# Designing a minibinder against an SGNH hydrolase-type esterase domain

The target is an SGNH hydrolase-type esterase domain-containing protein from Petrolisthes cinctipes.

Target sequence: MYMVDELKRCNRAAVIGILPRLGASSHALSKAIGVNERLEDMCTPLGVRFVDPYNVFYGRADLYLPDGVHLNKRGKEVFGDMVNQVLYLMCR

Starting binder: LSKEKFEKYLELLLEEDEGDEEIIEGDEALSPEARARVERMIEIIKKVLPGIRPRKIIAVEGIVFVKFQTEDGNPIIVILVFEPPQ

Backbone model:
């Protein structure tokens, strides 16, 4: 608590990339990967943390609603756990 | 940041944004310094991903979440921490 006050402020930032969609065409998948790559390339020189959700969500049909785009309840819990871990690492 | 608030804000970030451009502030107003940094981040991201749209800004307990949406409807979430939550 007091150490935080002495730092005055934290200039930490993180970017969470786009989630993979279930059943995406090869074109749509390639486009999404390209966006995440551009975001990662942006983050590195700025000292900003980039989080790619691909490894967490790829192929996990159990985390998506039937449309393959929106997360179900379990998927939202997994996403929240990921965000919480990012916040923990940023504020360490 | 309580678990209940965290879950509330996650739901807002994951909520479908439709139609109109909109920036929604959360429980707290941004300080002038925090707003300047958020605006700078928005500017940088717009240069990297032309056509991206800022949709939501949620400020709570020293944390700012900024939600963007790509032209394809994919959300991108940026987290800025000005004061650690604990």
């Amino acid at each position: 608590m007091y150490m935080v006050d002495e730092l005055k402020r934290c200039n930490r930032a993180a970017v969470i990339g786009i989630l993979p969609r279930l059943g995406a065409s090869s074109h749509a998948l390639s486009k999404a990967i390209g966006v995440n790559e551009r975001l990662e390339d942006m983050c590195t020189p700025l000292g900003v943390r980039f989080v790619d959700p691909y490894n967490v969500f790829y192929g996990r049909a159990d985390l998506y609603l039937p449309d393959g785009v929106h997360l179900n309840k379990r998927g939202k819990e997994v996403f929240g756990d990921m965000v919480n871990q990012v916040l923990y690492l940023m504020c360490r | 940041l309580s678990k209940e608030k965290f879950e509330k804000y996650l739901e807002l970030l994951l909520e479908e944004d439709e139609g109109d451009e909109e920036i929604i502030e959360g429980d707290e107003a941004l300080s002038p310094e925090a707003r300047a940094r958020v605006e700078r981040m928005i500017e940088i991201i717009k240069k990297v991903l032309p056509g991206i749209r800022p949709r939501k800004i949620i400020a709570v307990e020293g944390i700012v979440f900024v939600k963007f949406q790509t032209e394809d409807g994919n959300p991108i979430i940026v987290i800025l921490v000005f004061e650690p939550p604990q």

All structures and binding outcomes here come from computed models, not measurements.

## Asparagine in place of Ile79, aspartate in place of Glu83, valine in place of Gln86

Do these binder swaps improve binding, or are they a liability? They are a predicted liability, so the starting design remains the parent sequence. In strand 4, Asn79 keeps the backbone hydrogen bond to the target's Ala14, but sets a polar amide against the target's hydrophobic Leu87 and Met90. That may outweigh Asp83's new hydrogen bond to the backbone of target Arg9. Position 86 makes no lasting contact.

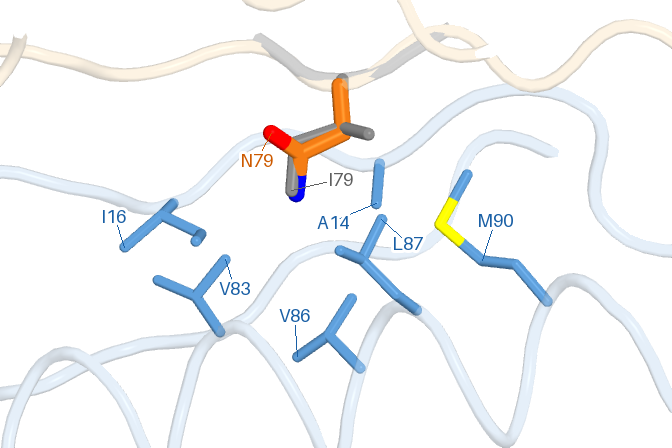
Asparagine in place of Ile79 near target Ala14, Leu87 and Met90, with the old side chain gray, the new one orange and target residues blue. Throughout, dashed lines are the polar contacts of just the one model drawn; only those that persist from model to model count as bonds in the text.

## Aspartate in place of Glu16, aspartate in place of Asn74

Are these swaps worth making? Probably, yes: a gain in binding is predicted, and both enter the parent sequence. Asp16, in a loop, preserves the hydrogen bond to the target's His70. In strand 4, Asp74 still lies against target Ile18, and its negative charge turns a hydrogen bond with target Arg21 into a salt bridge. That is the likelier source of the gain, though neither swap is tested alone.

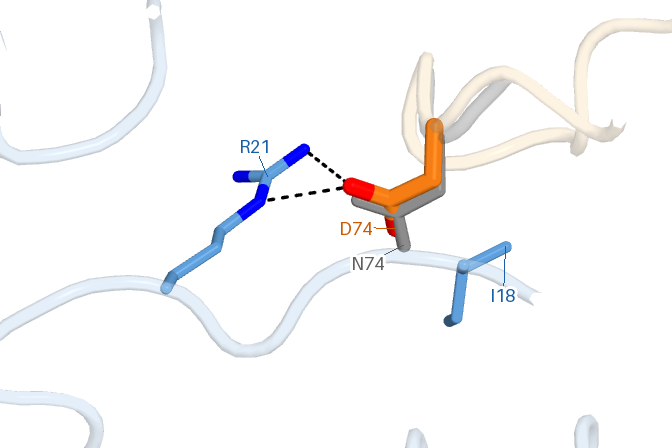
Aspartate in place of Asn74, with target Ile18 and Arg21.

## Leucine in place of Phe6, serine in place of Glu11, alanine in place of Val64

Is this combination favourable or unfavourable for binding? Favourable, the model predicts, and all three swaps are carried forward. In helix 1, the smaller Leu6 rests on the target's Val83, Asn84 and Leu87, while Ser11 replaces a salt bridge to target Lys76 with a hydrogen bond. Ala64 makes no steady contact. The helix may settle better overall, since binder Lys3 now pairs with target Asp81 and binder Leu10 reaches target Val83, although binder Glu7 comes near the like-charged Asp81.

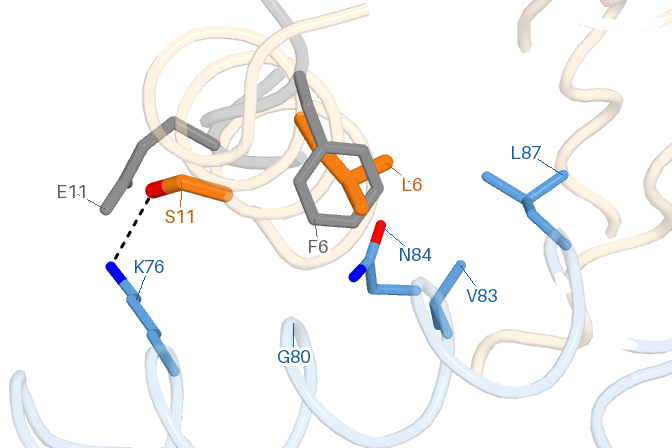
Leucine in place of Phe6 and serine in place of Glu11, with target Lys76, Val83, Asn84 and Leu87.

## Serine in place of Leu10, leucine in place of Ile77

What happens to binding with this pair? It is predicted to get much weaker, and the parent sequence stays. Leu10 in helix 1 covers the target's Phe79 and Val83, which the small, polar serine only grazes. Binder Lys3 and Ser11 also lose their polar links. Leu77 keeps isoleucine's contacts with target Ile16 and Phe79, so suspicion falls mainly on the serine.

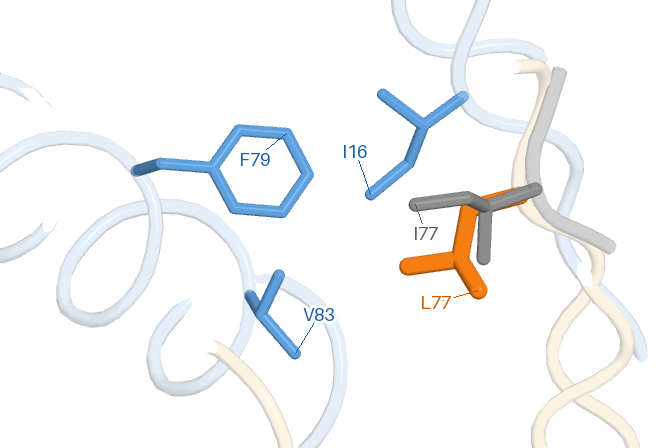
Leucine in place of Ile77, with target Ile16, Phe79 and Val83.

## Serine in place of Glu7, leucine in place of Gly73

Do these swaps help binding or hinder it? They hinder it badly in the prediction and are dropped. Ser7 removes the like-charge pairing with target Asp81, and Leu73 in strand 4 gains packing on target Ile18, Lys31 and Ala32. However, neighbouring binder Asp72 loses its backbone hydrogen bond to target Arg21. Glycine may allow a backbone shape or a close approach that leucine cannot.

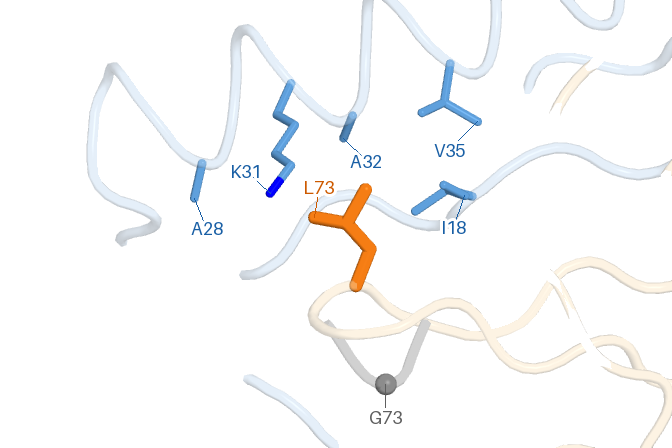
Leucine in place of Gly73, with the old binder laid onto the new pose, near target Ile18, Lys31 and Ala32.

## Valine in place of Thr70, isoleucine in place of Phe82

Is this pair worth adopting? Probably not, as binding is predicted to fall sharply. Val70 in strand 3 gains hydrophobic contact with target Ile18 and Val35, while loop residue 82 loses a faint touch on target Cys10. Those changes hardly explain the drop. Strand 4 may be disturbed, since binder Ile77 and Val81 stop packing against target Ile16 and Met90, respectively.

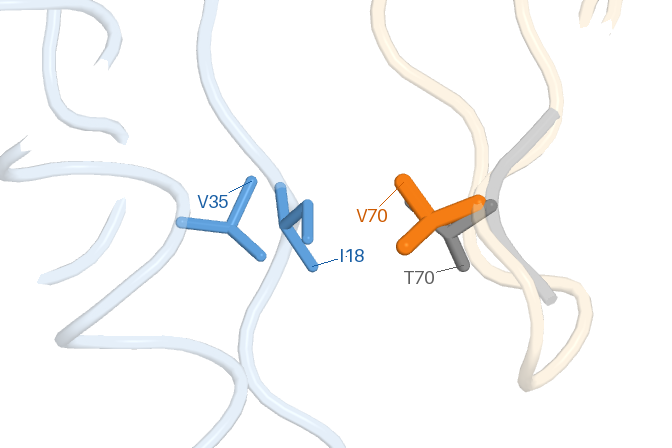
Valine in place of Thr70, with target Ile18 and Val35.

## Serine in place of Asp17, valine in place of Glu28, alanine in place of Pro54

Are these swaps favourable or unfavourable? Neither: predicted binding is about the same, and the parent sequence is retained. Positions 17 and 28 lie in loops and position 54 in strand 2. None holds a steady contact with the target before or after, which probably explains the tolerance.

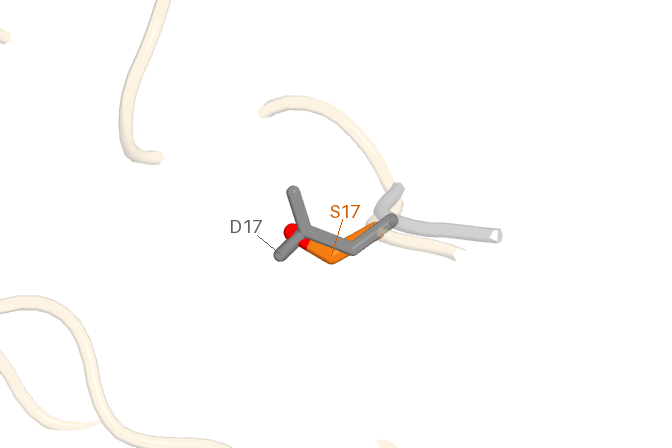
Serine in place of Asp17, with no target residue close enough to draw.

## Isoleucine in place of Leu49, tryptophan in place of Ile76, proline in place of Val81

What becomes of binding with these swaps? It weakens greatly in the model, so none is kept. Trp76 in strand 4 reaches more of the target, including Val15 and Met42, but loop residue 49 largely lets go of target Val35, Arg38 and Leu39, perhaps crowded out by the large ring. Pro81 loses valine's backbone hydrogen bond to target Arg12. Proline has no amide hydrogen to donate, making it a poor candidate for a paired strand.

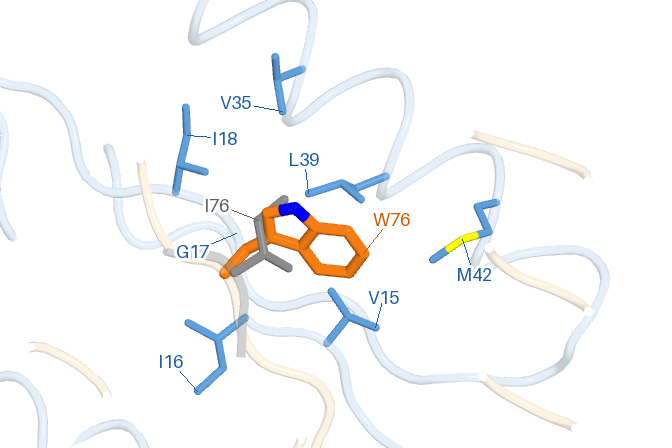
Tryptophan in place of Ile76, with target Val15, Ile18, Leu39 and Met42.

## Glycine in place of Leu14, methionine in place of Ile76

Is this pair an improvement or a liability? It is a large predicted liability and is discarded. Met76 retains contact with target Ile18 and Leu39 and adds Val15. Gly14, however, has no side chain to cover the target's Phe79, and binder Ser11 loses its bond to target Lys76. Lost packing and a more flexible helix 1 are plausible causes.

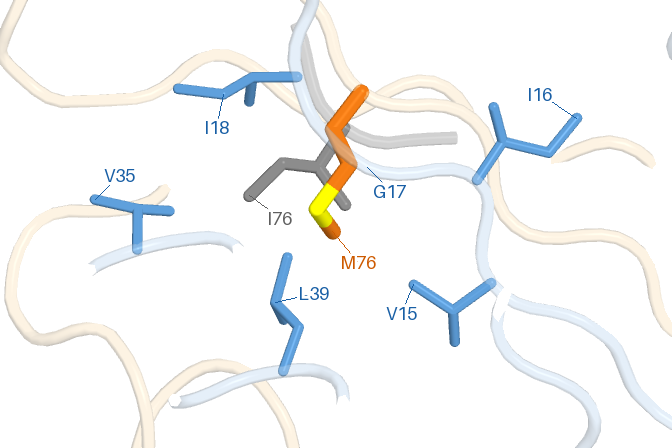
Methionine in place of Ile76, with target Val15, Ile18 and Leu39.

## Proline in place of Gly26, glutamate in place of Lys46

Are these swaps worth it? Not for binding, where little change is expected, so the parent sequence stands. Neither loop position 26 nor position 46 in helix 2 engages the target with either side chain. Binder Ile63 slips off target Leu87 at no evident cost.

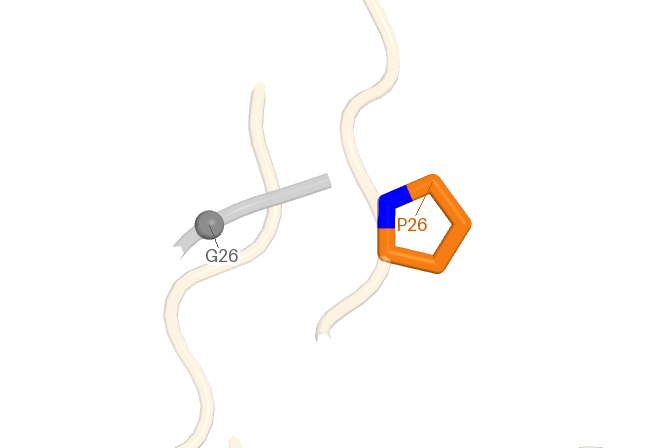
Proline in place of Gly26, with the old binder laid onto the new pose and no target residue close enough to draw.

## Isoleucine in place of Leu49, threonine in place of Ile77, aspartate in place of Glu83

Is this set favourable or unfavourable? Unfavourable, by prediction, and it is set aside. Thr77 keeps the backbone hydrogen bond to target Ile16 but loses the packing against Ile16 and Phe79, which probably calls for a larger, nonpolar side chain. Asp83 only brushes the target. Ile49 now keeps all of leucine's contacts, suggesting that its earlier retreat depended on the accompanying swaps.

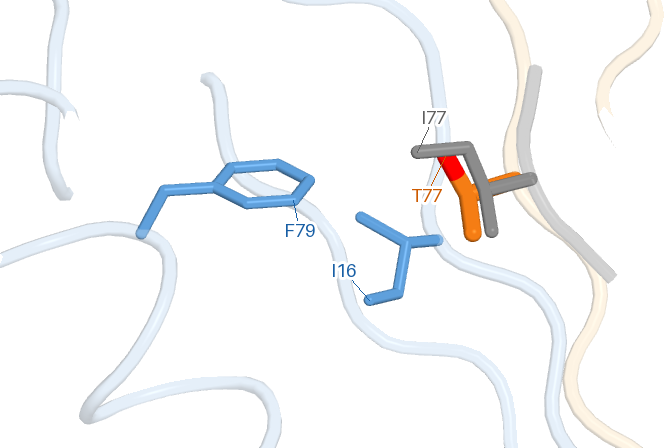
Threonine in place of Ile77, with target Ile16 and Phe79.

## Methionine in place of Leu6, methionine in place of Leu49, leucine in place of Ile63

How does binding respond here? It is predicted to weaken, and the parent sequence holds. Met6 touches target Gly80 and Val83 but leaves Asn84 and Leu87, while Met49 keeps only target Leu39. Leu63 in strand 3 meets target Leu87 as isoleucine does. Branched leucine may fill sites 6 and 49 better than slender, flexible methionine.

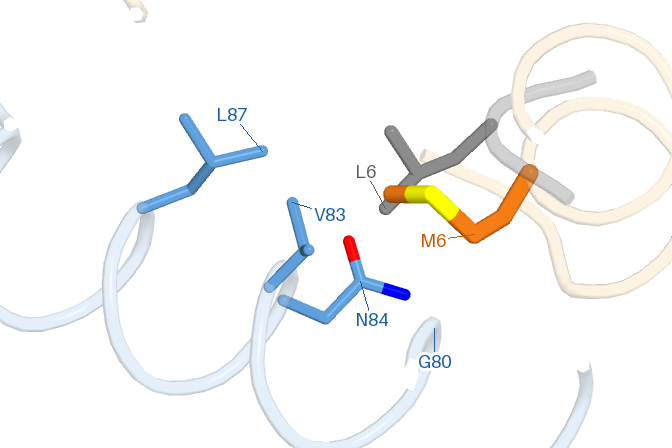
Methionine in place of Leu6, with target Gly80, Val83, Asn84 and Leu87.

## Asparagine in place of Leu14, leucine in place of Ile79, aspartate in place of Glu83

Do these swaps strengthen binding or undermine it? They undermine it severely in the model and go no further. Leu79 keeps its backbone bond and reaches target Val83, Val86 and Leu87, while Asp83 has no steady partner. Polar Asn14 abandons the target's Phe79, as glycine does, and that lost hydrophobic contact is the likeliest cause.

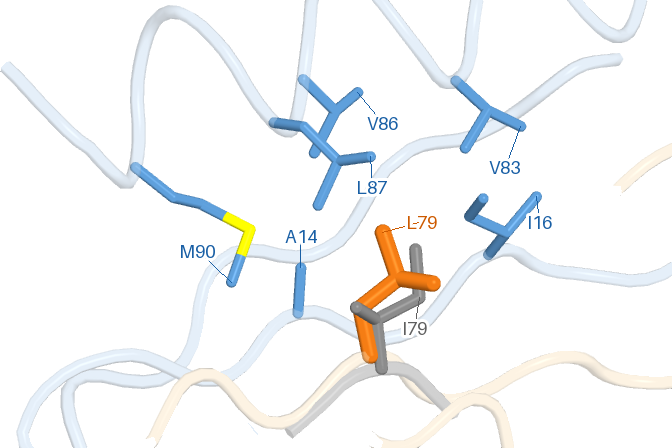
Leucine in place of Ile79, with target Ala14, Val83, Val86, Leu87 and Met90.

## Isoleucine in place of Leu14, leucine in place of Ile44, alanine in place of Glu83

Is this combination worth taking? Probably not; predicted binding falls. Ile14 still covers target Phe79 and adds Lys76, which may be why the loss is milder than with glycine or asparagine. In helix 2, Leu44 only skims the target's Met42, against which isoleucine packs, and binder Leu6 loses target Val83. Ala83 remains peripheral. Side-chain shape seems to matter even among isomers.

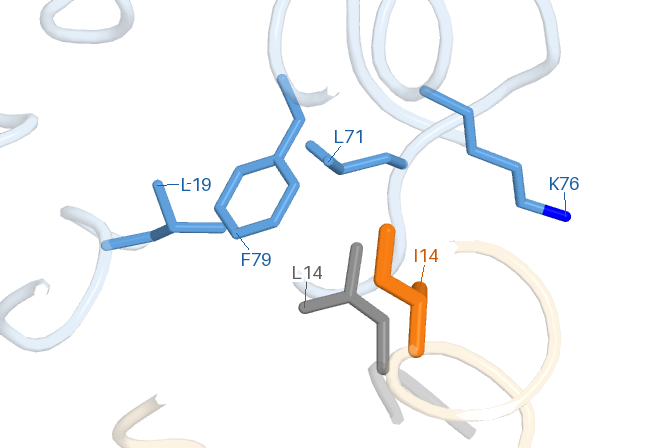
Isoleucine in place of Leu14, with target Lys76 and Phe79.

## Glutamine in place of Leu1, glutamate in place of Ser11, lysine in place of Arg37

Are these swaps favourable or unfavourable for binding? Neither; the prediction looks neutral, and the parent sequence is unchanged. The binder's first residue and position 37 in helix 2 give up only faint contacts, with target Leu87 and Asn11. Glu11 rests against target Lys76 without serine's hydrogen bond, suggesting that this bond is dispensable.

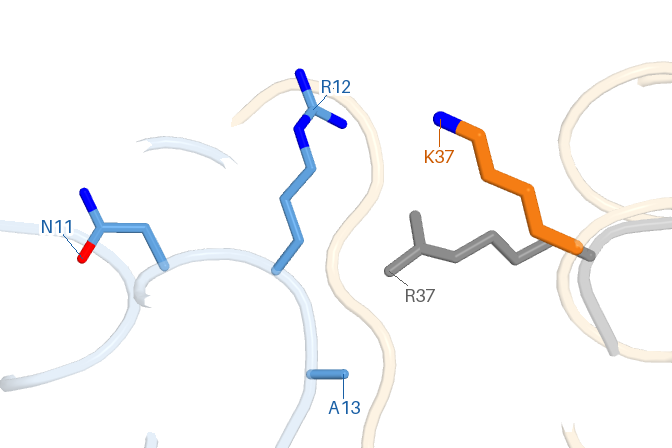
Lysine in place of Arg37, with target Asn11, Arg12 and Ala13.

## Isoleucine in place of Glu21, proline in place of Ala29, glutamate in place of Lys46

What happens to binding with this set? It is predicted to improve, and all three swaps join the parent sequence. The contacts do not explain why: none of these positions holds on to the target, and binder Ile63 loses target Leu87. Since Glu46 also appears in a neutral design, the loop swaps at 21 and 29 may matter more, perhaps by steadying the binder's fold.

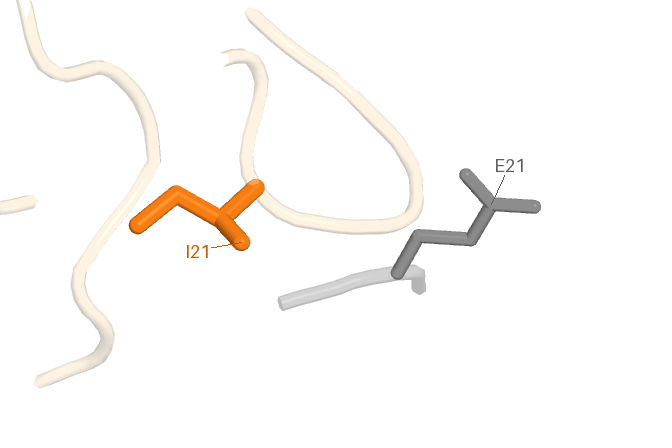
Isoleucine in place of Glu21, with the old binder laid onto the new pose and no target residue close enough to draw.

## Histidine in place of Lys3, tyrosine in place of Arg37, leucine in place of Pro75

Are these swaps an asset or a liability? A liability, according to the model, so they are not adopted. In helix 1, the mostly uncharged His3 loses lysine's salt bridge to target Asp81, a plausible cost. Tyr37 and Leu75, the latter in strand 4, hardly meet the target, and binder Ile77 loses its packing on target Phe79.

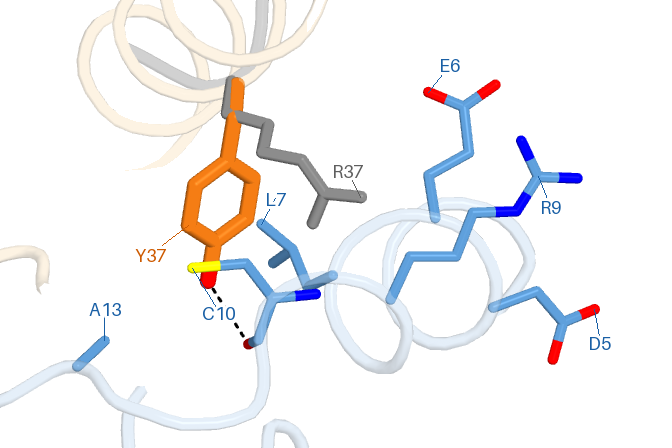
Tyrosine in place of Arg37, with target Arg9, Cys10 and Ala13.

## Alanine in place of Leu6, methionine in place of Leu49, glutamate in place of Pro50

Is this set worth keeping? Probably not, since a steep fall in binding is predicted. Ala6 is too short to cover target Val83 and Leu87. Met49 loses target Val35, and neighbouring Glu50 gives up proline's light touch on target Arg38. Binder Ile44 also leaves target Met42 and Leu46, so both binder helices appear to loosen their grip.

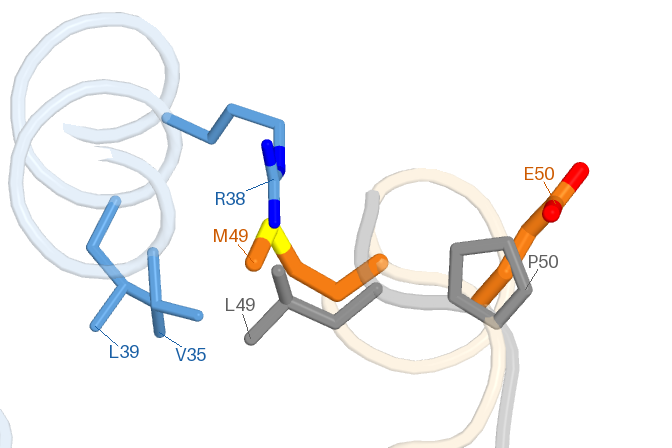
Methionine in place of Leu49 and glutamate in place of Pro50, with target Val35, Arg38 and Leu39.

## The final design and what the target wants

The best design adds Ile21, Pro29 and Glu46 to the earlier Asp16, Asp74, Leu6, Ser11 and Ala64. It is predicted to bind far better than the starting binder, with a confidently modelled interface.

Final binder: LSKEKLEKYLSLLLEDDEGDIEIIEGDEPLSPEARARVERMIEIIEKVLPGIRPRKIIAVEGIAFVKFQTEDGDPIIVILVFEPPQ

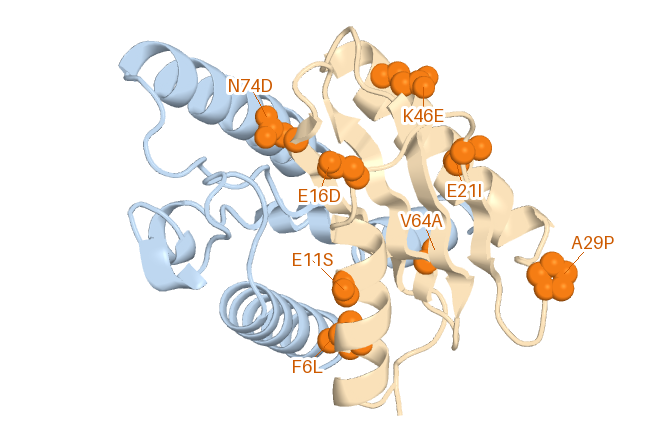
The final complex, with the target pale blue, the binder pale orange and side chains that differ from the start as orange spheres.

The predictions favour a binder strand whose Ile77, Ile79 and Val81 form backbone hydrogen bonds with the target's Ile16, Ala14 and Arg12. These positions and binder Ile76 suit branched, hydrophobic side chains. Alongside, binder leucines 6, 10 and 14 cover the target's Phe79, Val83 and Leu87, while binder Ile44, Ile45, Val48 and Leu49 cover the helical patch around target Val35, Leu39 and Met42.

Around this core, the models favour complementary polar partners: binder Lys3 for target Asp81, Asp74 for target Arg21, Asp72 for target Lys31 and Asp16 for target His70. Binder position 11 accepts serine or glutamate.

Most swaps are tested in groups, so individual blame is uncertain. Still, the predictions argue against small or polar residues at the hydrophobic anchors, methionine at binder positions 6 and 49, proline at 81 and added bulk at 73 or 76. Extra contacts offer no predicted benefit in designs where these anchors give way.